This target is a TfoX/Sxy family protein from a Rhodobiaceae bacterium; the sequence shown may be a single domain of it.

Target sequence: MSEGFQAYLEDLFAGVPGISFRRMFGGTGIFRDGVMIALVVSDVLYLKADDETAPRFEAEGKGPFFYSRKGKQVSLSYYEAPEALFEDTDTFRAWIDTATGVALAGQKDKRRKL

The binder is an 83-residue minibinder built from four helices. Each variant below is made from the current lead, the best design so far.

Starting binder sequence: DKELEKLLFFIYVFAFDNLSPEDVEKVEAVLDKGKGSKDPKEVIKSLKRVLESLKEEYKENEDIKAIIQIFIELLEIYEEEMQ

Here is the predicted structure of the unmutated complex.
């Protein structure tokens, strides 16, 4: 993630309680109270989504984060943030709160691995 | 390799979202040892061993098992290209 984009996102997230950024090789994870709600790859923000929220991203022409090589493909349930999210604070907060709710619901399922 | 780094990040995000905390730690341990001076071939081999073990552990979850198998196959592509 570029330094300019990181500073921009830090400003956008500044009013959201419990946010931390975890930079890694190849990408950055964005956590809210220890739960991953978003990620950044190649200066693109992706938000946690599920079957109920994914249509909102698709209506804006946005798709899931995927990895593809030599005919093999896998995707994650993180969708590219719509441009509208960056236009005002209330819209940003609404999308982040939605992603938070999806991520928390997924945590309950994860804890029942056995 | 930038594409390999993206794959490793992808695997980490998947693990964090879907696996138990103790299984995430197994993935993290391999990726942390792979930072800096480690040979990418060694990182790939170590990660494949962890993923094979996790595939067996999660064999009752067909969705998780299938995705782990795709990760193993993607890592094998990189391994062959490094020959």
């Amino acid at each position: 993630m570029s330094e300019g984009f990181q500073a921009y996102l830090e400003d956008l997230f500044a009013g959201v309680p419990g946010i931390s950024f975890r930079r890694m090789f190849g990408g950055t994870g964005i956590f809210r109270d220890g739960v991953m709600i978003a990620l950044v790859v190649s200066d693109v923000l992706y938000l946690k989504a599920d079957d109920e929220t994914a249509p909102r991203f698709e209506a804006e022409g946005k798709g899931p984060f995927f990895y593809s090589r030599k005919g093999k493909q896998v995707s994650l349930s993180y969708y590219e943030a719509p441009e509208a999210l960056f236009e005002d604070t209330d819209t940003f907060r609404a999308w982040i709160d939605t992603a938070t709710g999806v991520a928390l619901a997924g945590q309950k399922d994860k804890r029942r691995k056995l | 390799d930038k594409e390999l780094e993206k794959l490793l990040f992808f695997i980490y995000v998947f693990a964090f979202d879907n696996l138990s905390p103790e299984d995430v730690e197994k993935v993290e341990a391999v990726l942390d040892k792979g930072k800096g001076s480690k040979d990418p071939k060694e990182v790939i081999k170590s990660l494949k061993r962890v993923l094979e073990s996790l595939k067996e552990e999660y064999k009752e979850n067909e969705d998780i098992k299938a995705i782990i198998q795709i990760f193993i196959e993607l890592l094998e592509i990189y391994e062959e290209e490094m020959q």

The site is mostly strand surface, with contributions from loops and from the helical stretch near the target's C-terminus. Two kinds of chemistry sit side by side. One is greasy: the target's Met24, Phe31, Met36, Leu39 and Val41, with Phe65, Tyr67 and Val74 further along. The other is strongly basic: the target's Arg22, Arg23, Lys48, Arg69, Lys70, Lys72, Lys110 and Lys113.

In the starting model, the binder's helix 1 lies at the centre. Its Phe9 reaches Met24, Thr28, Leu39 and Val41 of the target, its Val13 meets Met36 and Leu39, and its Asp17 forms a salt bridge with Lys48. Helix 4 covers the region around the target's Tyr67 and Lys72, while helices 2 and 3 supply acidic residues at the edges.

Structures and outcomes alike are computed from models and interface scores; no experiment has tested them.

## Variant 1: positions 6, 12 and 41

Three changes come together: lysine 6 to isoleucine, tyrosine 12 to tryptophan, and lysine 41 to leucine. On the binder, Lys6 lies against the target's Val41 and Tyr67 and hydrogen-bonds to Ser42. Tyr12 hydrogen-bonds to Arg22 and touches Met24. Lys41, in helix 3, has no lasting target contact.

Tagged with these three changes, the binder is now predicted to bind the target more readily. This variant becomes the current lead.

Ile6 keeps Val41 and Tyr67 but gives up Ser42. Trp12 spreads over Arg22, Met24, Gly29, Phe31 and Met36, and Leu41 still touches nothing. The larger aromatic surface at 12 probably helps, though the three changes are not separated.

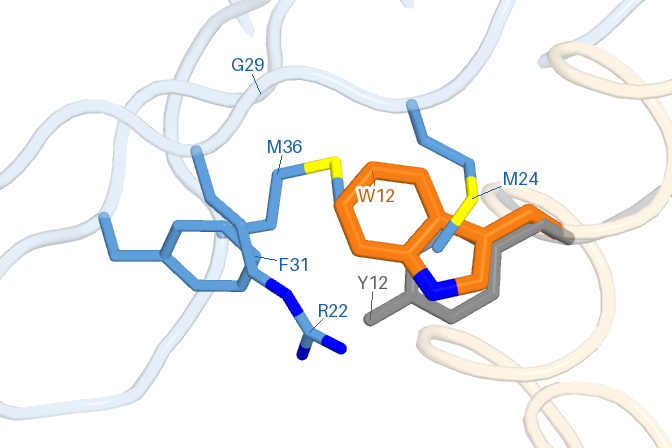
Close-up of tyrosine 12 to tryptophan, old side chain gray and new one orange, with the target's Arg22, Met24, Gly29, Phe31 and Met36 in blue. Here and below, any dashes link polar atoms that lie close in one sampled model; a bond that most other predictions lack is treated as absent in the text.

## Variant 2: positions 35 and 57

The changes are lysine 35 to arginine and glutamate 57 to alanine. Lys35 sits in helix 2 against the target's Met24 and Phe25. Glu57, in helix 3, forms a salt bridge with Lys113.

Predicted binding with this pair roughly holds, so the lead stays as it was.

Arg35 keeps Phe25 and adds a side-chain hydrogen bond to the backbone of the target's Arg23. Ala57 loses the salt bridge. A small gain may offset a small loss here, but the pair cannot tell us.

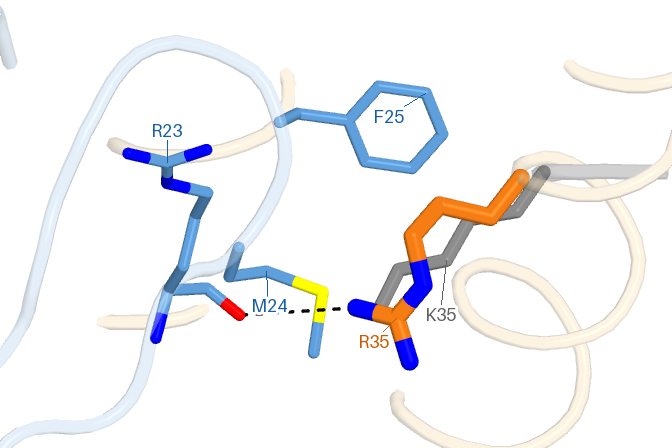
Close-up of lysine 35 to arginine, with the target's Arg23, Met24 and Phe25.

## Variant 3: positions 10, 28 and 74

The changes are phenylalanine 10 to alanine, glutamate 28 to tryptophan, and leucine 74 to glutamate. Phe10 spans a wide patch: the target's Phe65, Phe66, Tyr67, Val74, Ser75 and Leu76. Glu28 pairs with Arg22, and Leu74 rests on Tyr67 and Lys72.

Change: all three at once. Predicted effect on the binder's hold on the target: much looser. The lead does not move.

Ala10 keeps only faint contact with Phe65, Tyr67 and Leu76. Trp28 trades the salt bridge for Met24, and Glu74 hydrogen-bonds to Tyr67 but leaves Lys72. Contacts from the binder's Glu3 and Ile6 also disappear. Lost nonpolar contact is a likely contributor, but the blame cannot be divided among the three.

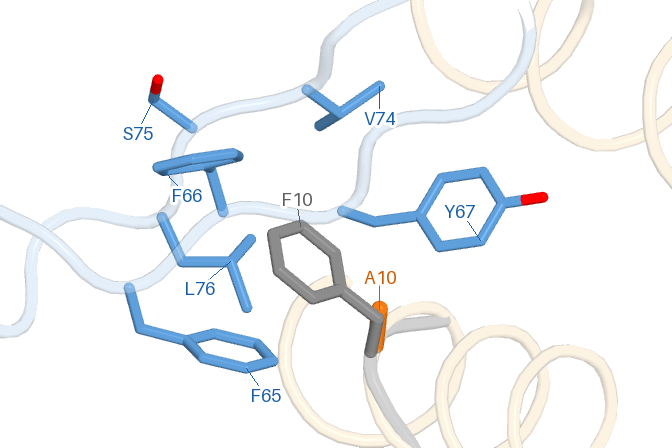
Close-up of phenylalanine 10 to alanine, with the target's Phe65, Phe66, Tyr67, Val74, Ser75 and Leu76.

## Variant 4: positions 61 and 78

The changes are asparagine 61 to tyrosine and tyrosine 78 to phenylalanine. Asn61, in a loop, only grazes the target's Lys113 and Leu114. Tyr78, in helix 4, hydrogen-bonds to Tyr67 and lies against Arg69.

Binding-wise, the double variant is predicted to be improved, and it becomes the current lead.

Tyr61 now covers Lys113 and Leu114, and its side chain hydrogen-bonds to the backbone of Lys113. Phe78 drops its hydrogen bond but stays against Tyr67 and Arg69. The larger side chain at 61 plausibly contributes, although the two changes are never tested apart.

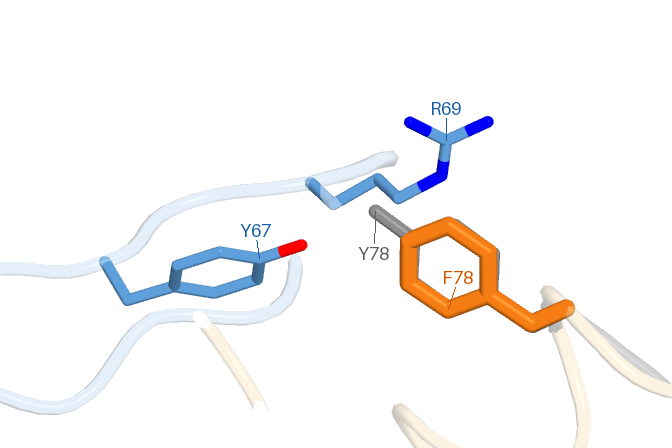
Close-up of tyrosine 78 to phenylalanine, with the target's Tyr67 and Arg69.

## Variant 5: positions 2, 16 and 31

The changes are lysine 2 to arginine, phenylalanine 16 to arginine, and leucine 31 to isoleucine. Lys2 has no stable partner. Phe16 contacts the target's Phe31 and Met36, while its backbone hydrogen-bonds to Lys110. Leu31, in helix 2, touches Met24 and Phe25.

Honestly, the triple mutant looks like a wash in the predictions. The lead is unchanged.

Arg2 hydrogen-bonds to Ser42 and to the backbone of Gly26. Arg16 keeps Phe31 and the backbone bond, but brings its positive charge close to the target's Arg22. Ile31 has only slight contact with Met24. New polar contacts may be balancing the like charges and the thinner nonpolar contact.

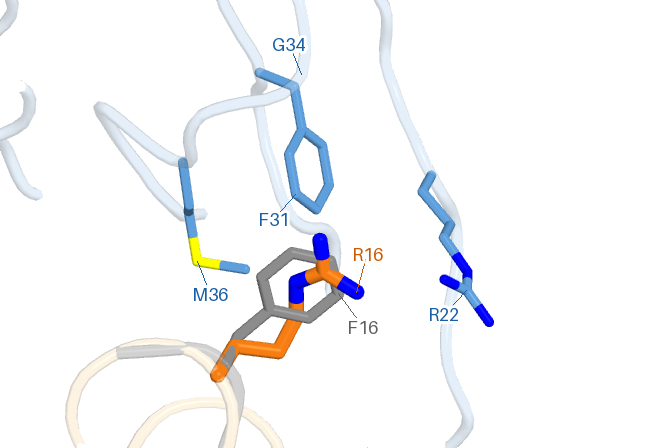
Close-up of phenylalanine 16 to arginine, with the target's Arg22, Phe31, Gly34 and Met36.

## Variant 6: positions 19 and 65

The changes are leucine 19 to isoleucine and lysine 65 to alanine. Leu19 sits in the loop after helix 1 and hydrogen-bonds to the target's Lys110 through its backbone. Lys65, in helix 4, has no settled contact.

The short version for this pair: likely no real change in binding, by prediction. The lead remains in place.

Ile19 makes the same backbone bond, and Ala65 still contacts nothing. Since the bond at 19 does not come from the side chain, swapping one aliphatic residue for another probably matters little.

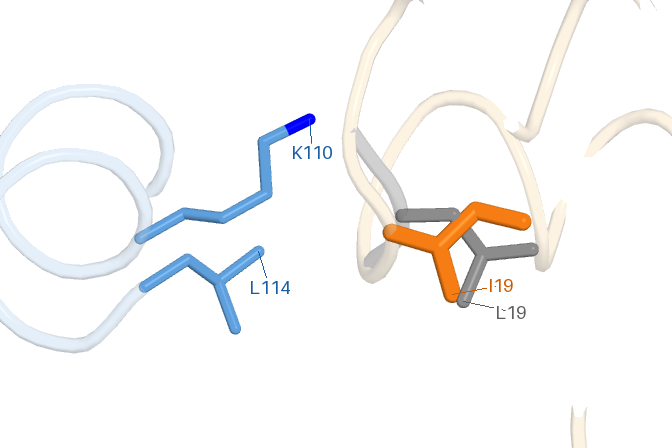
Close-up of leucine 19 to isoleucine, with the target's Lys110 and Leu114.

## Variant 7: positions 18, 67 and 78

The changes are asparagine 18 to aspartate, isoleucine 67 to histidine, and phenylalanine 78 to methionine. Asn18 grazes the target's Lys110 and Leu114, and Ile67 grazes Val74. Phe78 lies on Tyr67 and Arg69.

Tagged with all three, the binder is predicted to bind the target about as before. Nothing is carried forward.

Asp18 and His67 remain marginal. Met78 loses Arg69 and keeps a light touch on Tyr67, while the binder's Ile77 picks up Lys72. Methionine is also nonpolar, which may be enough at this position.

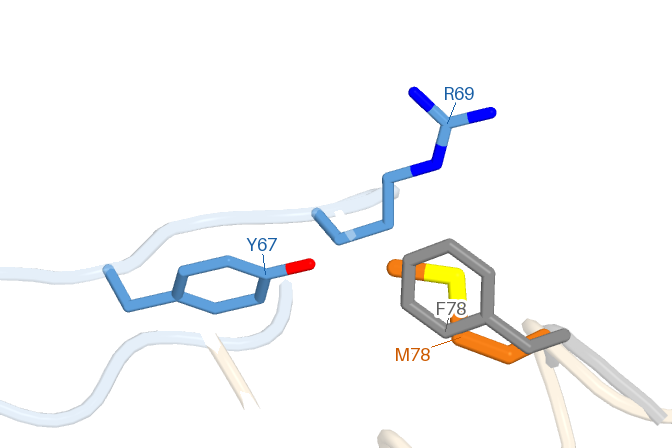
Close-up of phenylalanine 78 to methionine, with the target's Tyr67 and Arg69.

## Variant 8: positions 2 and 19

Two earlier changes return without their former companions: lysine 2 to arginine and leucine 19 to isoleucine. Lys2 still lacks a stable contact, and Leu19 still offers its backbone to the target's Lys110.

Binding with this pair is predicted to hold at about the same level. The lead stands.

Arg2 again hydrogen-bonds to Ser42 and to the backbone of Gly26, and Ile19 preserves its bond. The new hydrogen bonds bring no visible gain, and the contacts do not say why.

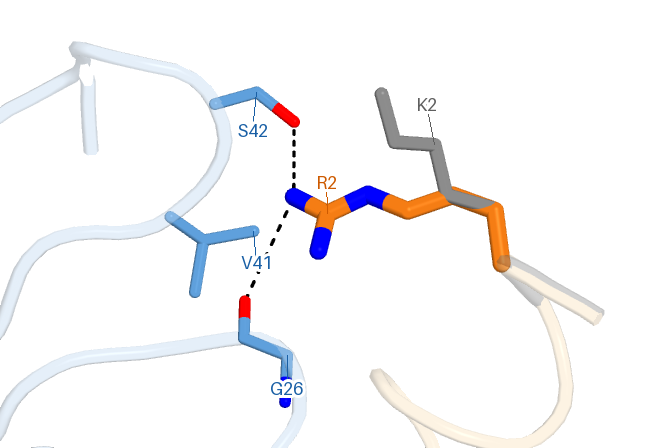
Close-up of lysine 2 to arginine, with the target's Gly26, Val41 and Ser42.

## Variant 9: positions 16 and 28

The changes are phenylalanine 16 to asparagine and glutamate 28 to aspartate. Phe16 touches the target's Phe31 and Met36 and bonds to Lys110 through its backbone. Glu28 forms a salt bridge with Arg22.

Change: both positions together. Predicted effect on the binder's hold on the target: neither clearly tighter nor looser. The lead is kept.

Asn16 retains all three partners, and Asp28 retains its salt bridge, as its unchanged charge would suggest. The binder's Asp32 also pairs with Arg22, and its Lys35 reaches the backbone of Arg23.

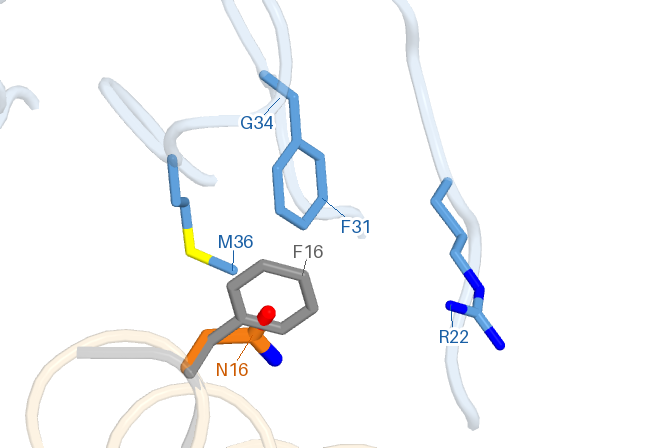
Close-up of phenylalanine 16 to asparagine, with the target's Arg22, Phe31, Gly34 and Met36.

## Variant 10: positions 5 and 19

The changes are glutamate 5 to aspartate and, again, leucine 19 to isoleucine. Glu5 lies against the target's Phe25 and shares a backbone-to-backbone hydrogen bond with Gly26. Leu19 makes its usual backbone bond to Lys110.

Binding-wise, the pair is predicted to be essentially unchanged, and the lead carries on.

Both residues keep their contacts, although the binder's Trp12 loses touch with Gly29. Aspartate is shorter than glutamate but carries the same charge, so a level result is unsurprising.

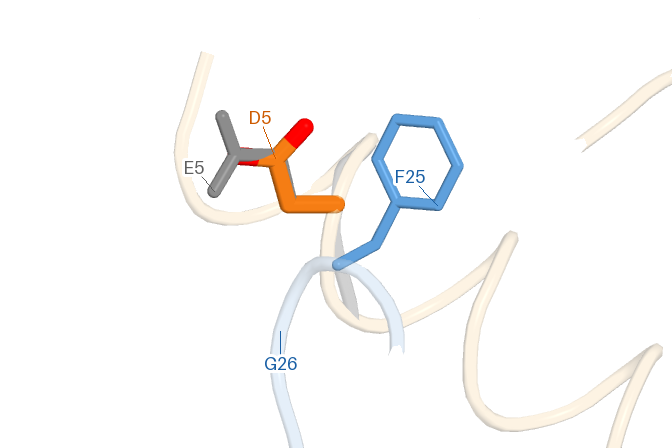
Close-up of glutamate 5 to aspartate, with the target's Phe25 and Gly26.

## Variant 11: positions 70 and 73

The changes are isoleucine 70 to valine and glutamate 73 to arginine, both in helix 4. Ile70 lightly meets the target's Gln73 and Val74. Glu73 forms a salt bridge with Lys72 and lies along it.

Honestly, the double mutant looks like a wash, as far as the model can tell. The lead does not change.

Val70 keeps the same light contacts. Arg73 stays beside Lys72 but loses the salt bridge, leaving two positive charges together. One might expect a penalty; its absence suggests that this salt bridge contributes little.

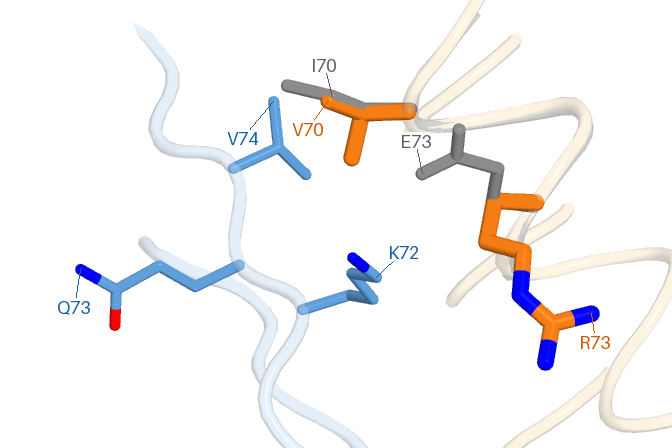
Close-up of glutamate 73 to arginine and isoleucine 70 to valine, with the target's Lys72, Gln73 and Val74.

## Variant 12: positions 12 and 19

The changes are tryptophan 12 to isoleucine and leucine 19 to aspartate. Trp12 covers the target's Arg22, Met24, Gly29, Phe31 and Met36. Leu19 holds Lys110 through its backbone.

The short version for this pair: likely much worse binding, by prediction. The lead is retained.

Ile12 reaches only Met24. Asp19 moves to Gln107 and gives up the bond to Lys110, and the binder's residue 16 loses its own backbone bond there too. The smaller side chain at 12 is a probable factor, but position 19 may share the damage.

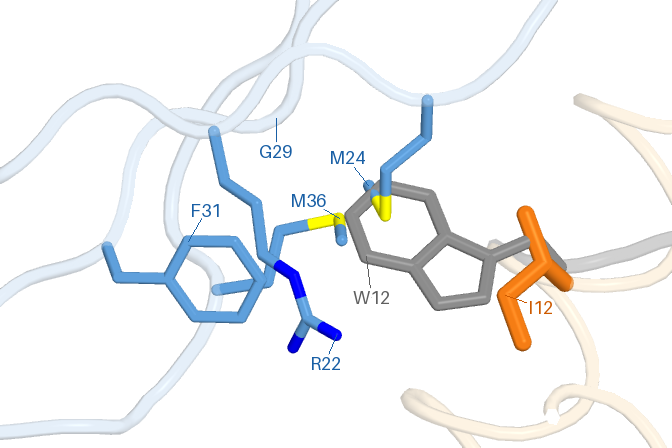
Close-up of tryptophan 12 to isoleucine, with the target's Arg22, Met24, Gly29, Phe31 and Met36.

## Variant 13: positions 12 and 58

The changes are tryptophan 12 to leucine and tyrosine 58 to valine. Trp12 has the same broad set of partners as before, and Tyr58, in helix 3, covers the target's Leu114.

Tagged with both changes, the binder is now predicted to bind the target less readily. The lead holds its place.

Leu12, like isoleucine, reaches only Met24, and Val58 just brushes Leu114. Both side chains shrink and both lose contact, which probably explains the drop without apportioning it.

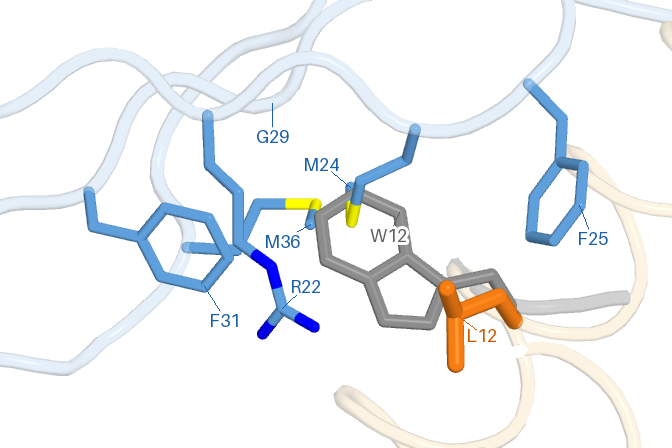
Close-up of tryptophan 12 to leucine, with the target's Arg22, Met24, Phe25, Gly29, Phe31 and Met36.

## Variant 14: positions 4, 14 and 74

The changes are leucine 4 to serine, phenylalanine 14 to glutamine, and leucine 74 to phenylalanine. Leu4 skims the target's Tyr67 and Phe14 skims Leu76. Leu74 sits on Tyr67 and Lys72.

Binding with this trio is predicted to worsen severely. The lead stays put.

Phe74 actually gains partners, touching Tyr67, Arg69, Lys72, Gln73 and Val74, and Gln14 meets Leu76 more firmly. Ser4 touches nothing. These contacts do not account for so large a loss, a reminder that more contacts need not mean a better design.

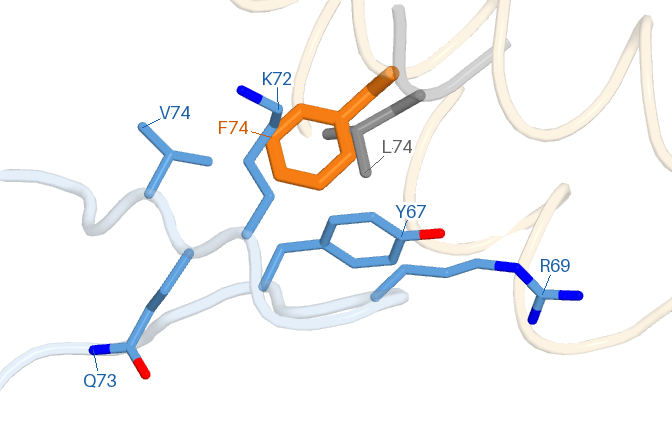
Close-up of leucine 74 to phenylalanine, with the target's Tyr67, Arg69, Lys72, Gln73 and Val74.

## Variant 15: positions 16, 61 and 74

The changes are phenylalanine 16 to tyrosine, tyrosine 61 to histidine, and leucine 74 to alanine. Phe16 contacts the target's Phe31 and Met36, with its backbone on Lys110. Tyr61 covers Lys113 and Leu114 and bonds to the backbone of Lys113. Leu74 rests on Tyr67 and Lys72.

Change: these three together. Predicted effect on the binder's hold on the target: about neutral. The lead is not replaced.

Tyr16 keeps its partners and adds a side-chain bond to the backbone of Gly34. His61 keeps only Lys113, and Ala74 only Tyr67. Gains and losses may cancel.

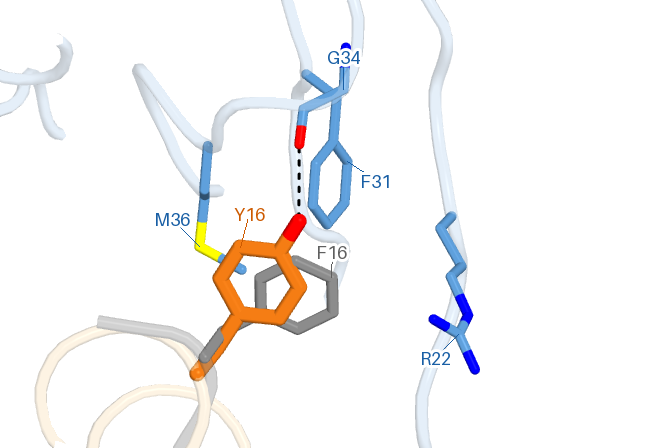
Close-up of phenylalanine 16 to tyrosine, with the target's Arg22, Phe31, Gly34 and Met36.

## Variant 16: positions 10 and 16

The changes are phenylalanine 10 to threonine and phenylalanine 16 to arginine. Phe10 still spans the target's Phe65, Phe66, Tyr67, Val74, Ser75 and Leu76. Phe16 still meets Phe31 and Met36 and bonds to Lys110 through its backbone.

Binding-wise, the double variant is predicted to be improved. It becomes the current lead.

Thr10 keeps only Phe65 and Leu76. Arg16 keeps Phe31, sits near the like-charged Arg22, and its backbone bonds to Gln107 as well as Lys110. The binder's Asp32 pairs with Arg22. The contact list alone does not explain the gain, since so much of Phe10's contact is lost.

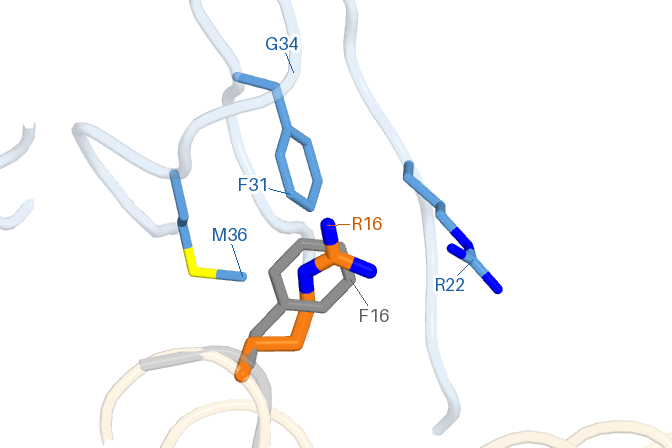
Close-up of phenylalanine 16 to arginine, with the target's Arg22, Phe31, Gly34 and Met36.

## Variant 17: positions 9, 17 and 73

The changes are phenylalanine 9 to leucine, aspartate 17 to glycine, and glutamate 73 to leucine. Phe9 fills a central patch formed by the target's Met24, Gly26, Gly27, Thr28, Leu39 and Val41. Asp17 has a salt bridge with Lys48 and a hydrogen bond to Tyr78. Glu73 pairs with Lys72.

Honestly, the triple mutant looks like a step backward in the predictions. The lead remains the previous variant.

Leu9 keeps Met24, Gly27 and Leu39 but loses the rest. Gly17 has no side chain to replace the lost polar contacts, and Leu73 merely lies on Lys72. Losses at 9 and 17 probably matter, in unknown proportion.

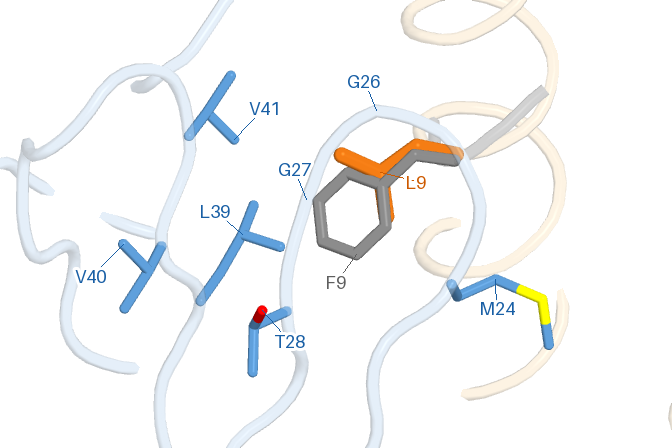
Close-up of phenylalanine 9 to leucine, with the target's Met24, Gly26, Gly27, Thr28, Leu39, Val40 and Val41.

## The final design

The overall best is variant 16, predicted to be far better than the starting design. It carries seven changes: isoleucine 6, threonine 10, tryptophan 12, arginine 16, leucine 41, tyrosine 61 and phenylalanine 78.

Final binder sequence: DKELEILLFTIWVFARDNLSPEDVEKVEAVLDKGKGSKDPLEVIKSLKRVLESLKEEYKEYEDIKAIIQIFIELLEIFEEEMQ

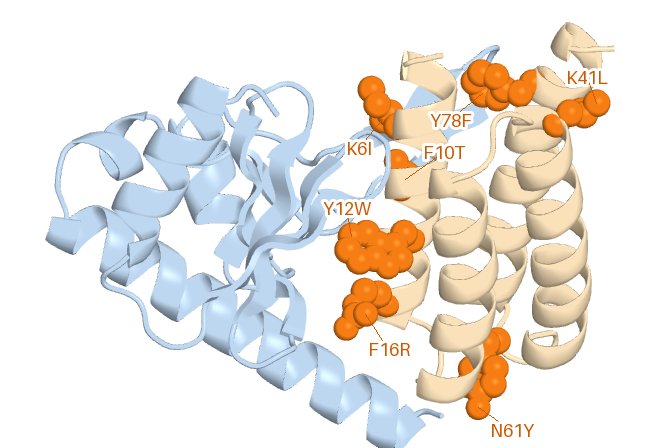
The whole final complex, target in pale blue and binder in pale orange, with side chains that differ from the start as orange spheres.

## What this target wants from a binder

The predictions favor a helix 1 that presents broad nonpolar side chains to the strands. Position 12 has the most consistent support: tryptophan arrives in an improved variant, and both variants that shrink it to an aliphatic residue fare worse, though always with other changes alongside. Keep phenylalanine at 9 and aspartate at 17, where the target offers a greasy patch and Lys48; the one variant that alters them, together with position 73, is worse.

Position 6 appears to suit isoleucine, and position 61 a tyrosine over Lys113 and Leu114, each with the same caution about companions. Position 78 seems to need a nonpolar side chain more than a hydroxyl, since phenylalanine and methionine both serve.

Some positions are forgiving. Position 16 accepts phenylalanine, asparagine, tyrosine or arginine without a predicted loss. Position 19 accepts leucine or isoleucine, but aspartate appears only in a much worse variant. Acidic residues suit the basic rim, yet single salt bridges, such as those from 57 and 73, can go without a clear penalty.

Position 10 teaches caution: threonine appears in the best design, alanine in a much worse one, and neither is tested alone. At 74, alanine is tolerated in company, while glutamate and phenylalanine appear only in much worse variants. Above all, avoid shrinking the central aromatics at 9 and 12, and avoid judging a change by its number of contacts.